Q: The target is an AbiEii/AbiGii toxin family nucleotidyl transferase from Actinomycetes, possibly just one domain: MDWRDTEPVRLQVGPVLSLDDAIGNKVSALYSRAEARDFLDVDSIRASGHFTDQRLLVAARERDPGFDAAMFAQQLDRAVRLTPDRVAEYGVNETELEGIQARFQQWAARIRRDLHFDQTDSPEHRRGLTF

The starting design is a 65-residue minibinder: MESYYRLARIGENSKGRKVLIFFDEDNDMWAVILEKKDGEPVVIQISKEFSPKEAIELAFEELRA

Where do they meet?

A: Binder strands cover the target's Leu17, Leu19, Ala22, Ile45 and Phe51, while binder loops reach its Arg33, Arg37, Asp41 and Tyr90. All structures and effects here come from prediction, and real binding may differ. Each design is compared with the template, the best so far.

Q: L58H and E62F alter the binder's helix, where Leu58 grazes target Val9 and Glu62 has no steady contact. Is the predicted binding better, worse or equivalent?

A: Worse, with no reliable pose. Such sparse original contacts do not explain why.

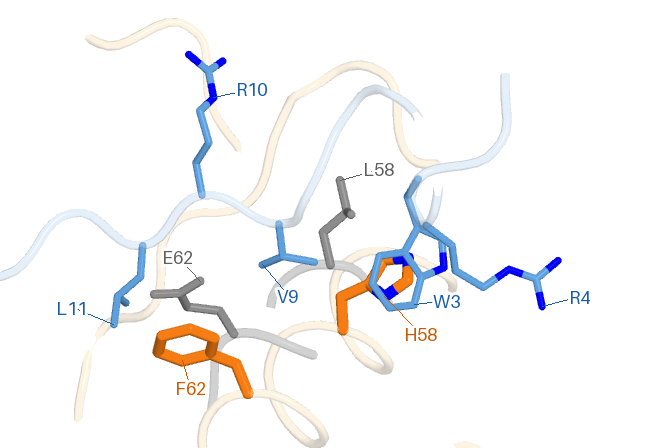
L58H and E62F near target Val9 and Leu11, with old side chains gray, new ones orange and target residues blue. These views use one predicted model apiece and draw its polar contacts as dashes; a bond that most other predictions lack is treated as absent in the text.

Q: I46P and E61R replace strand and helix residues without lasting target contacts. Gain, loss or neutral in the prediction?

A: Loss, and the placement is uncertain. Proline lacks a backbone NH and may disrupt the strand.

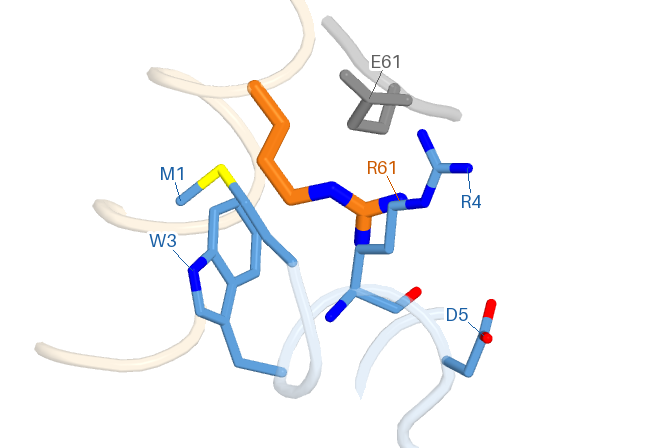
E61R laid onto the earlier pose, near target Trp3, Arg4 and Asp5.

Q: Next are E25M, I33M and I46F. Loop residue Glu25 forms salt bridges with target Arg33 and Arg37, strand residue Ile33 rests on target Leu19 and Phe51, and Ile46 has no steady partner. Are they predicted to be deleterious?

A: Yes, and no dependable pose emerges. Methionine cannot form those salt bridges, though the other changes may also matter.

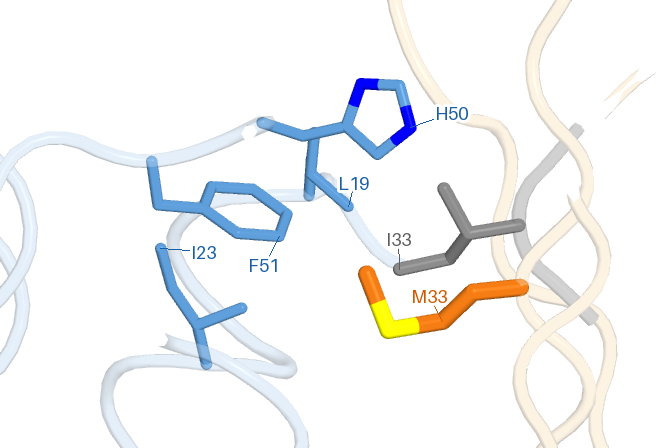
I33M beside target Leu19, Ile23, His50 and Phe51.

Q: Ala8, in a loop, lies against target Asp41, its backbone hydrogen-bonding to Asp41 and Ser44. Strand residue Leu20 covers target Ile45 and Ser48. Can A8F with L20T out-bind the template in the model?

A: No, it falls short, without a trustworthy pose. Phenylalanine may crowd the backbone bonds, and threonine offers less nonpolar surface.

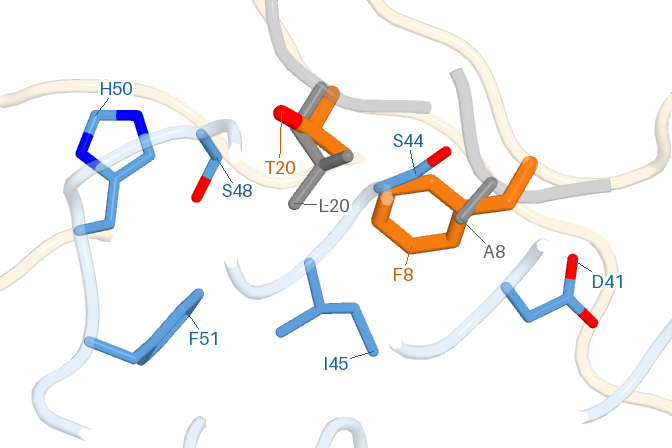
A8F and L20T with target Asp41, Ser44, Ile45 and Ser48.

Q: On the strands, Phe22 lies against target Ala22 and Lys26, and Val43 against target Leu19. Would F22G with V43F be a predicted step backward?

A: Yes, binding is expected to worsen, and the pose is unresolved. Glycine removes a packing side chain, while phenylalanine may be too bulky at 43.

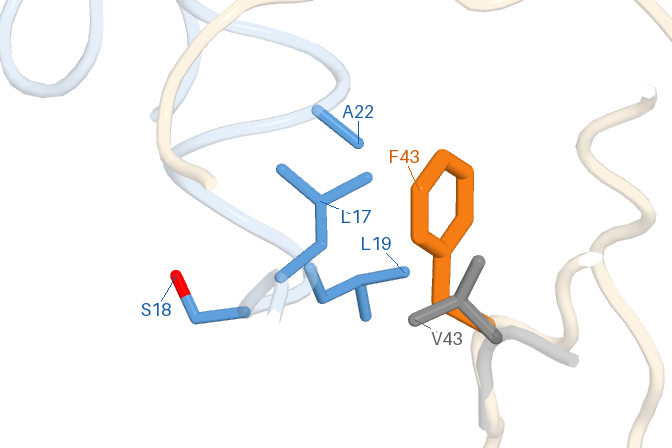
V43F laid onto the earlier pose, beside target Leu17, Ser18, Leu19 and Ala22.

Q: F22N replaces that same ring, and I46P again alters a strand position without steady contact. How do you evaluate the predicted binder?

A: Worse, with no convincing placement. Polar asparagine may suit this patch poorly, but the proline could be responsible.

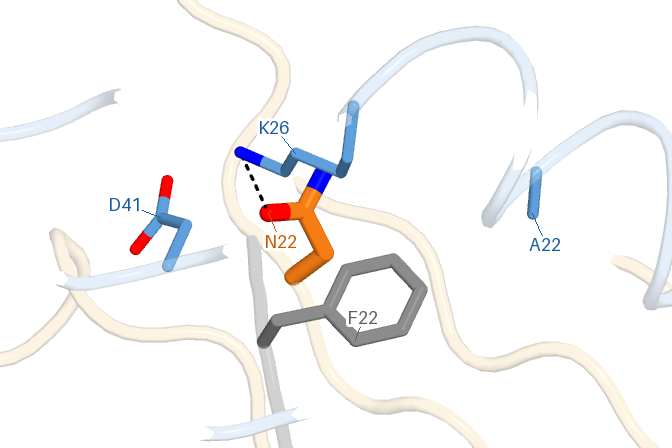
F22N near target Ala22, Lys26 and Asp41.

Q: Consider R9M, E57Y and A65G. Strand residue Arg9 brushes target Ser44, while helical Glu57 and terminal Ala65 have no firm contacts. What is the predicted label?

A: Loss. The pose is uncertain, and the contacts offer no explanation.

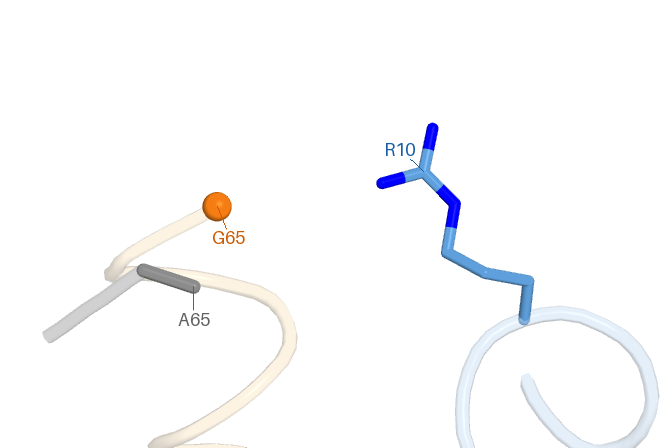
A65G near target Arg10.

Q: L7P replaces a loop leucine touching target Arg37 and Tyr90, and A65Q alters the free terminus. Is this expected to be deleterious?

A: No, it is predicted to be advantageous and becomes the template. Pro7 nestles against target Leu40 and Tyr90, while Gln65 finds no partner. Binder Tyr5 gains target Arg37, Leu20 gains Ser44, and Tyr4 leaves Tyr90. Proline may steady the loop, though it is not tested alone.

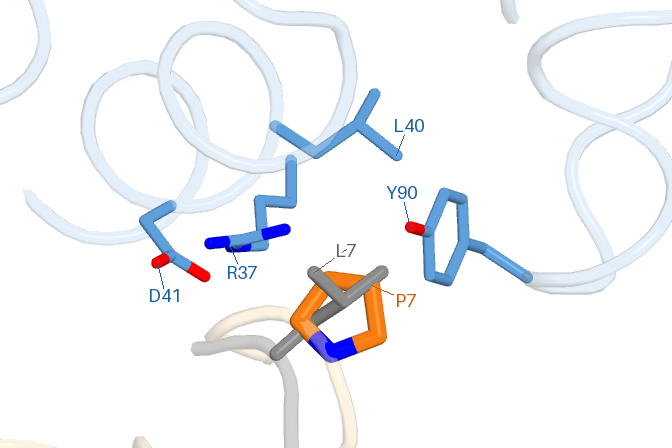
L7P among target Arg37, Leu40, Asp41 and Tyr90.

Q: P7L gives up that proline on target Leu40 and Tyr90, and F50Y alters a loop residue skimming target Gln12. Can this design out-bind the template, as modelled?

A: No, it roughly ties, so the template stays. Neither new residue holds a contact, and the pose shifts. Binder Ala8 loses target Asp41, while Tyr5 trades Arg37 for the target's Leu40, Asp43 and Val92. That may compensate, so proline does not look essential.

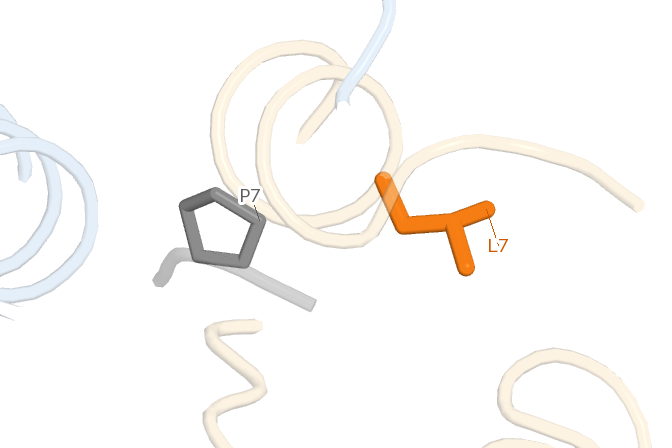
P7L with the old binder laid onto the new pose, and no target residue close enough to draw.

Q: Leu20 now covers target Ser44, Ile45 and Ser48, and Glu62 touches target Val13. Would L20F with E62D be a step backward in the prediction?

A: Yes, computed binding worsens. Phe20 meets target Ala22, Lys26 and Ile45 in a shifted pose, and Asp62 only grazes target Trp3. Binder Phe22 loses target Ile45, Glu25 loses Arg33, and Glu35 loses its hydrogen bond to His50. The ring may be too large for leucine's place.

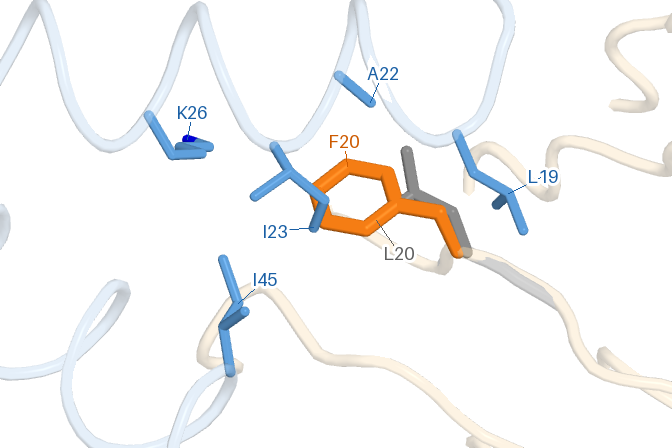
L20F with the old binder laid onto the new pose, near target Ala22, Lys26 and Ile45.

Q: Evaluate Y5L, L20Q and F22Q. Loop residue Tyr5 leans on target Arg37 and hydrogen-bonds to Asp41, while Leu20 and Phe22 flank target Ile45. What is predicted?

A: A far worse binder, with no reliable pose. Leucine cannot make tyrosine's hydrogen bond, and the glutamines probably spoil the nonpolar packing.

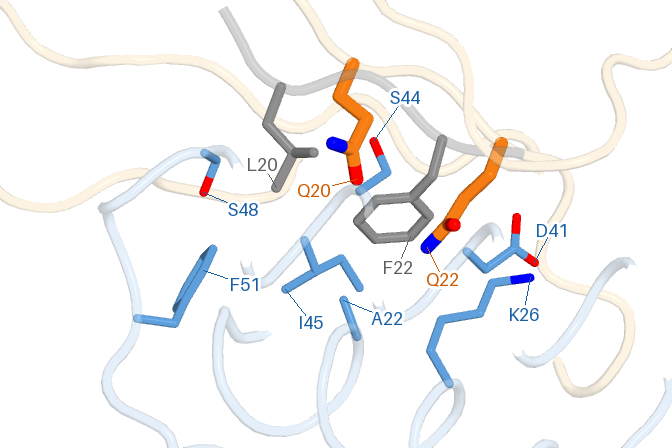
L20Q and F22Q near target Ala22, Lys26, Ile45 and Phe51.

Q: Y4E and R6V fall in the first loop, where Tyr4 has no steady contact and Arg6 brushes target Asp41. Gain, loss or neutral for predicted binding?

A: A large gain, giving a new template. Neither new residue steadily touches the target. Binder Glu35 even loses its hydrogen bond to target His50, and Glu25 nears the like-charged target Asp38. The contacts do not account for the gain.

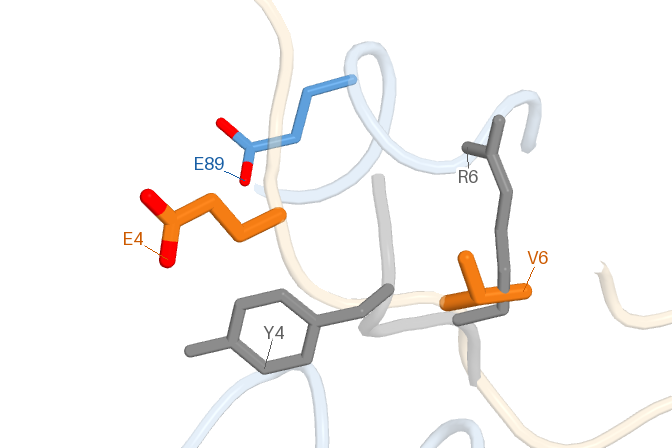
Y4E and R6V near target Glu89.

Q: Strand residue Asp24 lightly touches target Leu17 and Asn25, and loop residue Asp26 hydrogen-bonds to that asparagine. Are D24F and D26H deleterious in the model?

A: Yes, severely. Phe24 settles on target Leu17 and Asn25, but His26 makes no lasting contact. Binder Glu40 loses its salt bridge to target Arg55, although Ile33 gains target Phe51 and Gln45 bonds to the backbone of target Pro15. The lost polar contacts may outweigh the added packing.

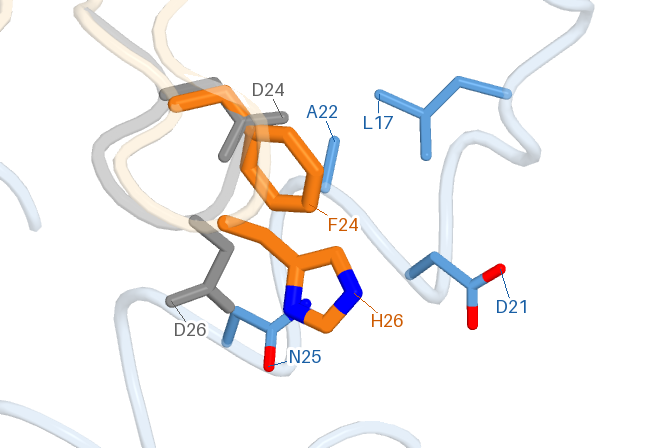
D24F and D26H beside target Leu17, Asp21, Ala22 and Asn25.

Q: Take F22L, L58R and E62Q. Phe22 touches target Ala22, Lys26 and Ile45, while Leu58 and Glu62 meet target Leu11 and Val13. Is this design expected to out-bind the template?

A: Yes, and it becomes the template. Leu22 keeps target Lys26 and Ile45, Arg58 has no steady contact, and Gln62 skims target Val9. Binder Asp24 settles on target Leu17, and Glu25 leaves Asp38 and gains a salt bridge to target Lys26. Leucine may give that lysine room while staying nonpolar, but no change is isolated.

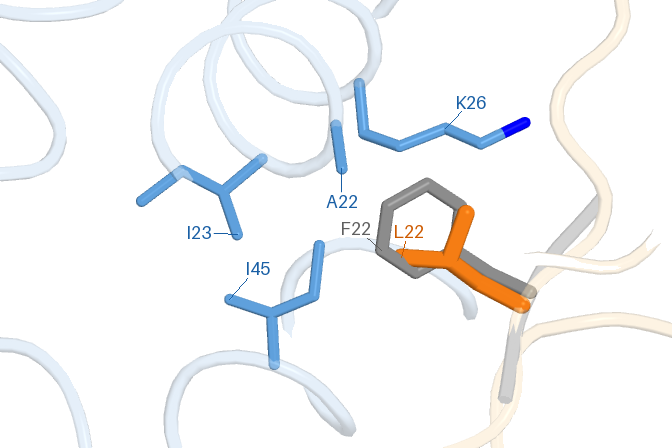
F22L among target Ala22, Ile23, Lys26 and Ile45.

Q: Ala8's backbone bonds to target Asp41 and Ser44, and strand residue Phe23's to target Lys26. Would A8K with F23W be a predicted step backward?

A: Yes, a large one. Trp23 keeps its bond, but Lys8 retains only Ser44. Binder Arg9 gains a salt bridge to target Asp41, yet Tyr5 loses target Lys26, Pro7 loses Leu40, and Leu20 loses Ser48. A long side chain at 8 may displace the loop.

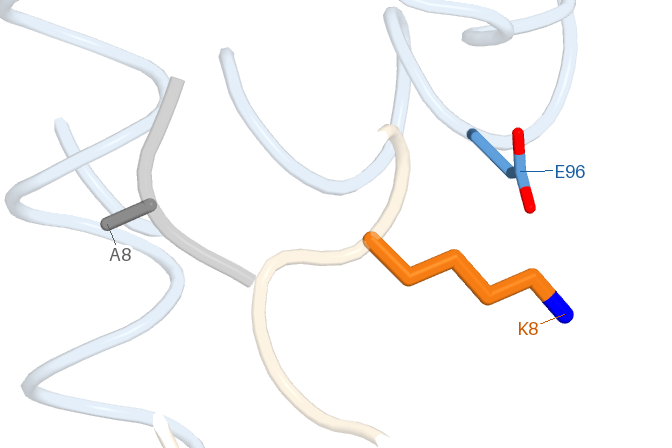
A8K with the old binder laid onto the new pose, near target Glu96.

Q: A8D replaces that alanine against target Asp41, and E25M removes the glutamate bridging target Lys26, Arg33 and Arg37. Better, worse or equivalent, as predicted?

A: Far worse, with no dependable pose. Aspartate may repel target Asp41, and methionine leaves the basic cluster without its partner.

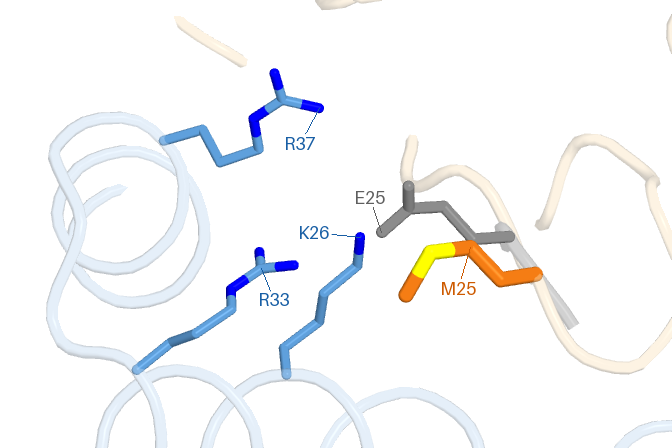
E25M facing target Lys26, Arg33 and Arg37.

Q: Which design is best overall?

A: The one carrying Y4E, R6V, L7P, F22L, L58R, E62Q and A65Q. It has a confidently modelled interface and is predicted to bind far better than the start: MESEYVPARIGENSKGRKVLILFDEDNDMWAVILEKKDGEPVVIQISKEFSPKEAIERAFEQLRQ

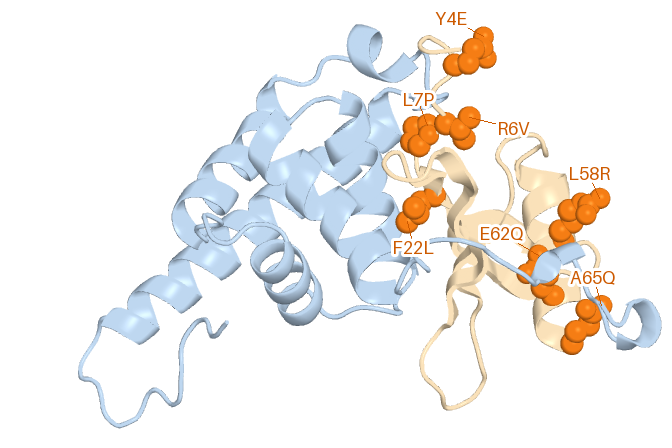
The final complex, with target pale blue, binder pale orange and side chains differing from the start as orange spheres.

Q: What does this target want from a binder?

A: The predictions favor nonpolar side chains of moderate size on the strands: Leu20 and Leu22 around target Ile45, with Ile33 and Val43 on target Leu19. They favor an acid at 25 facing target Lys26, Arg33 and Arg37, and retain Glu40 opposite target Arg55 and the backbone bond from Phe23 to target Lys26.

In the first loop, Tyr5 hydrogen-bonds to target Lys26 and Asp41, Pro7 rests on target Leu40 and Tyr90, and a small Ala8 lets the backbone reach target Asp41 and Ser44. Glu4 with Val6 is favored for reasons that remain unclear.

The predictions discourage bulk or charge at 8, polar or aromatic residues at 20, glycine or polar residues at 22, methionine at 25, proline at 46, and replacing Asp24 and Asp26 together. Every design combines changes, so each single-position preference is an inference.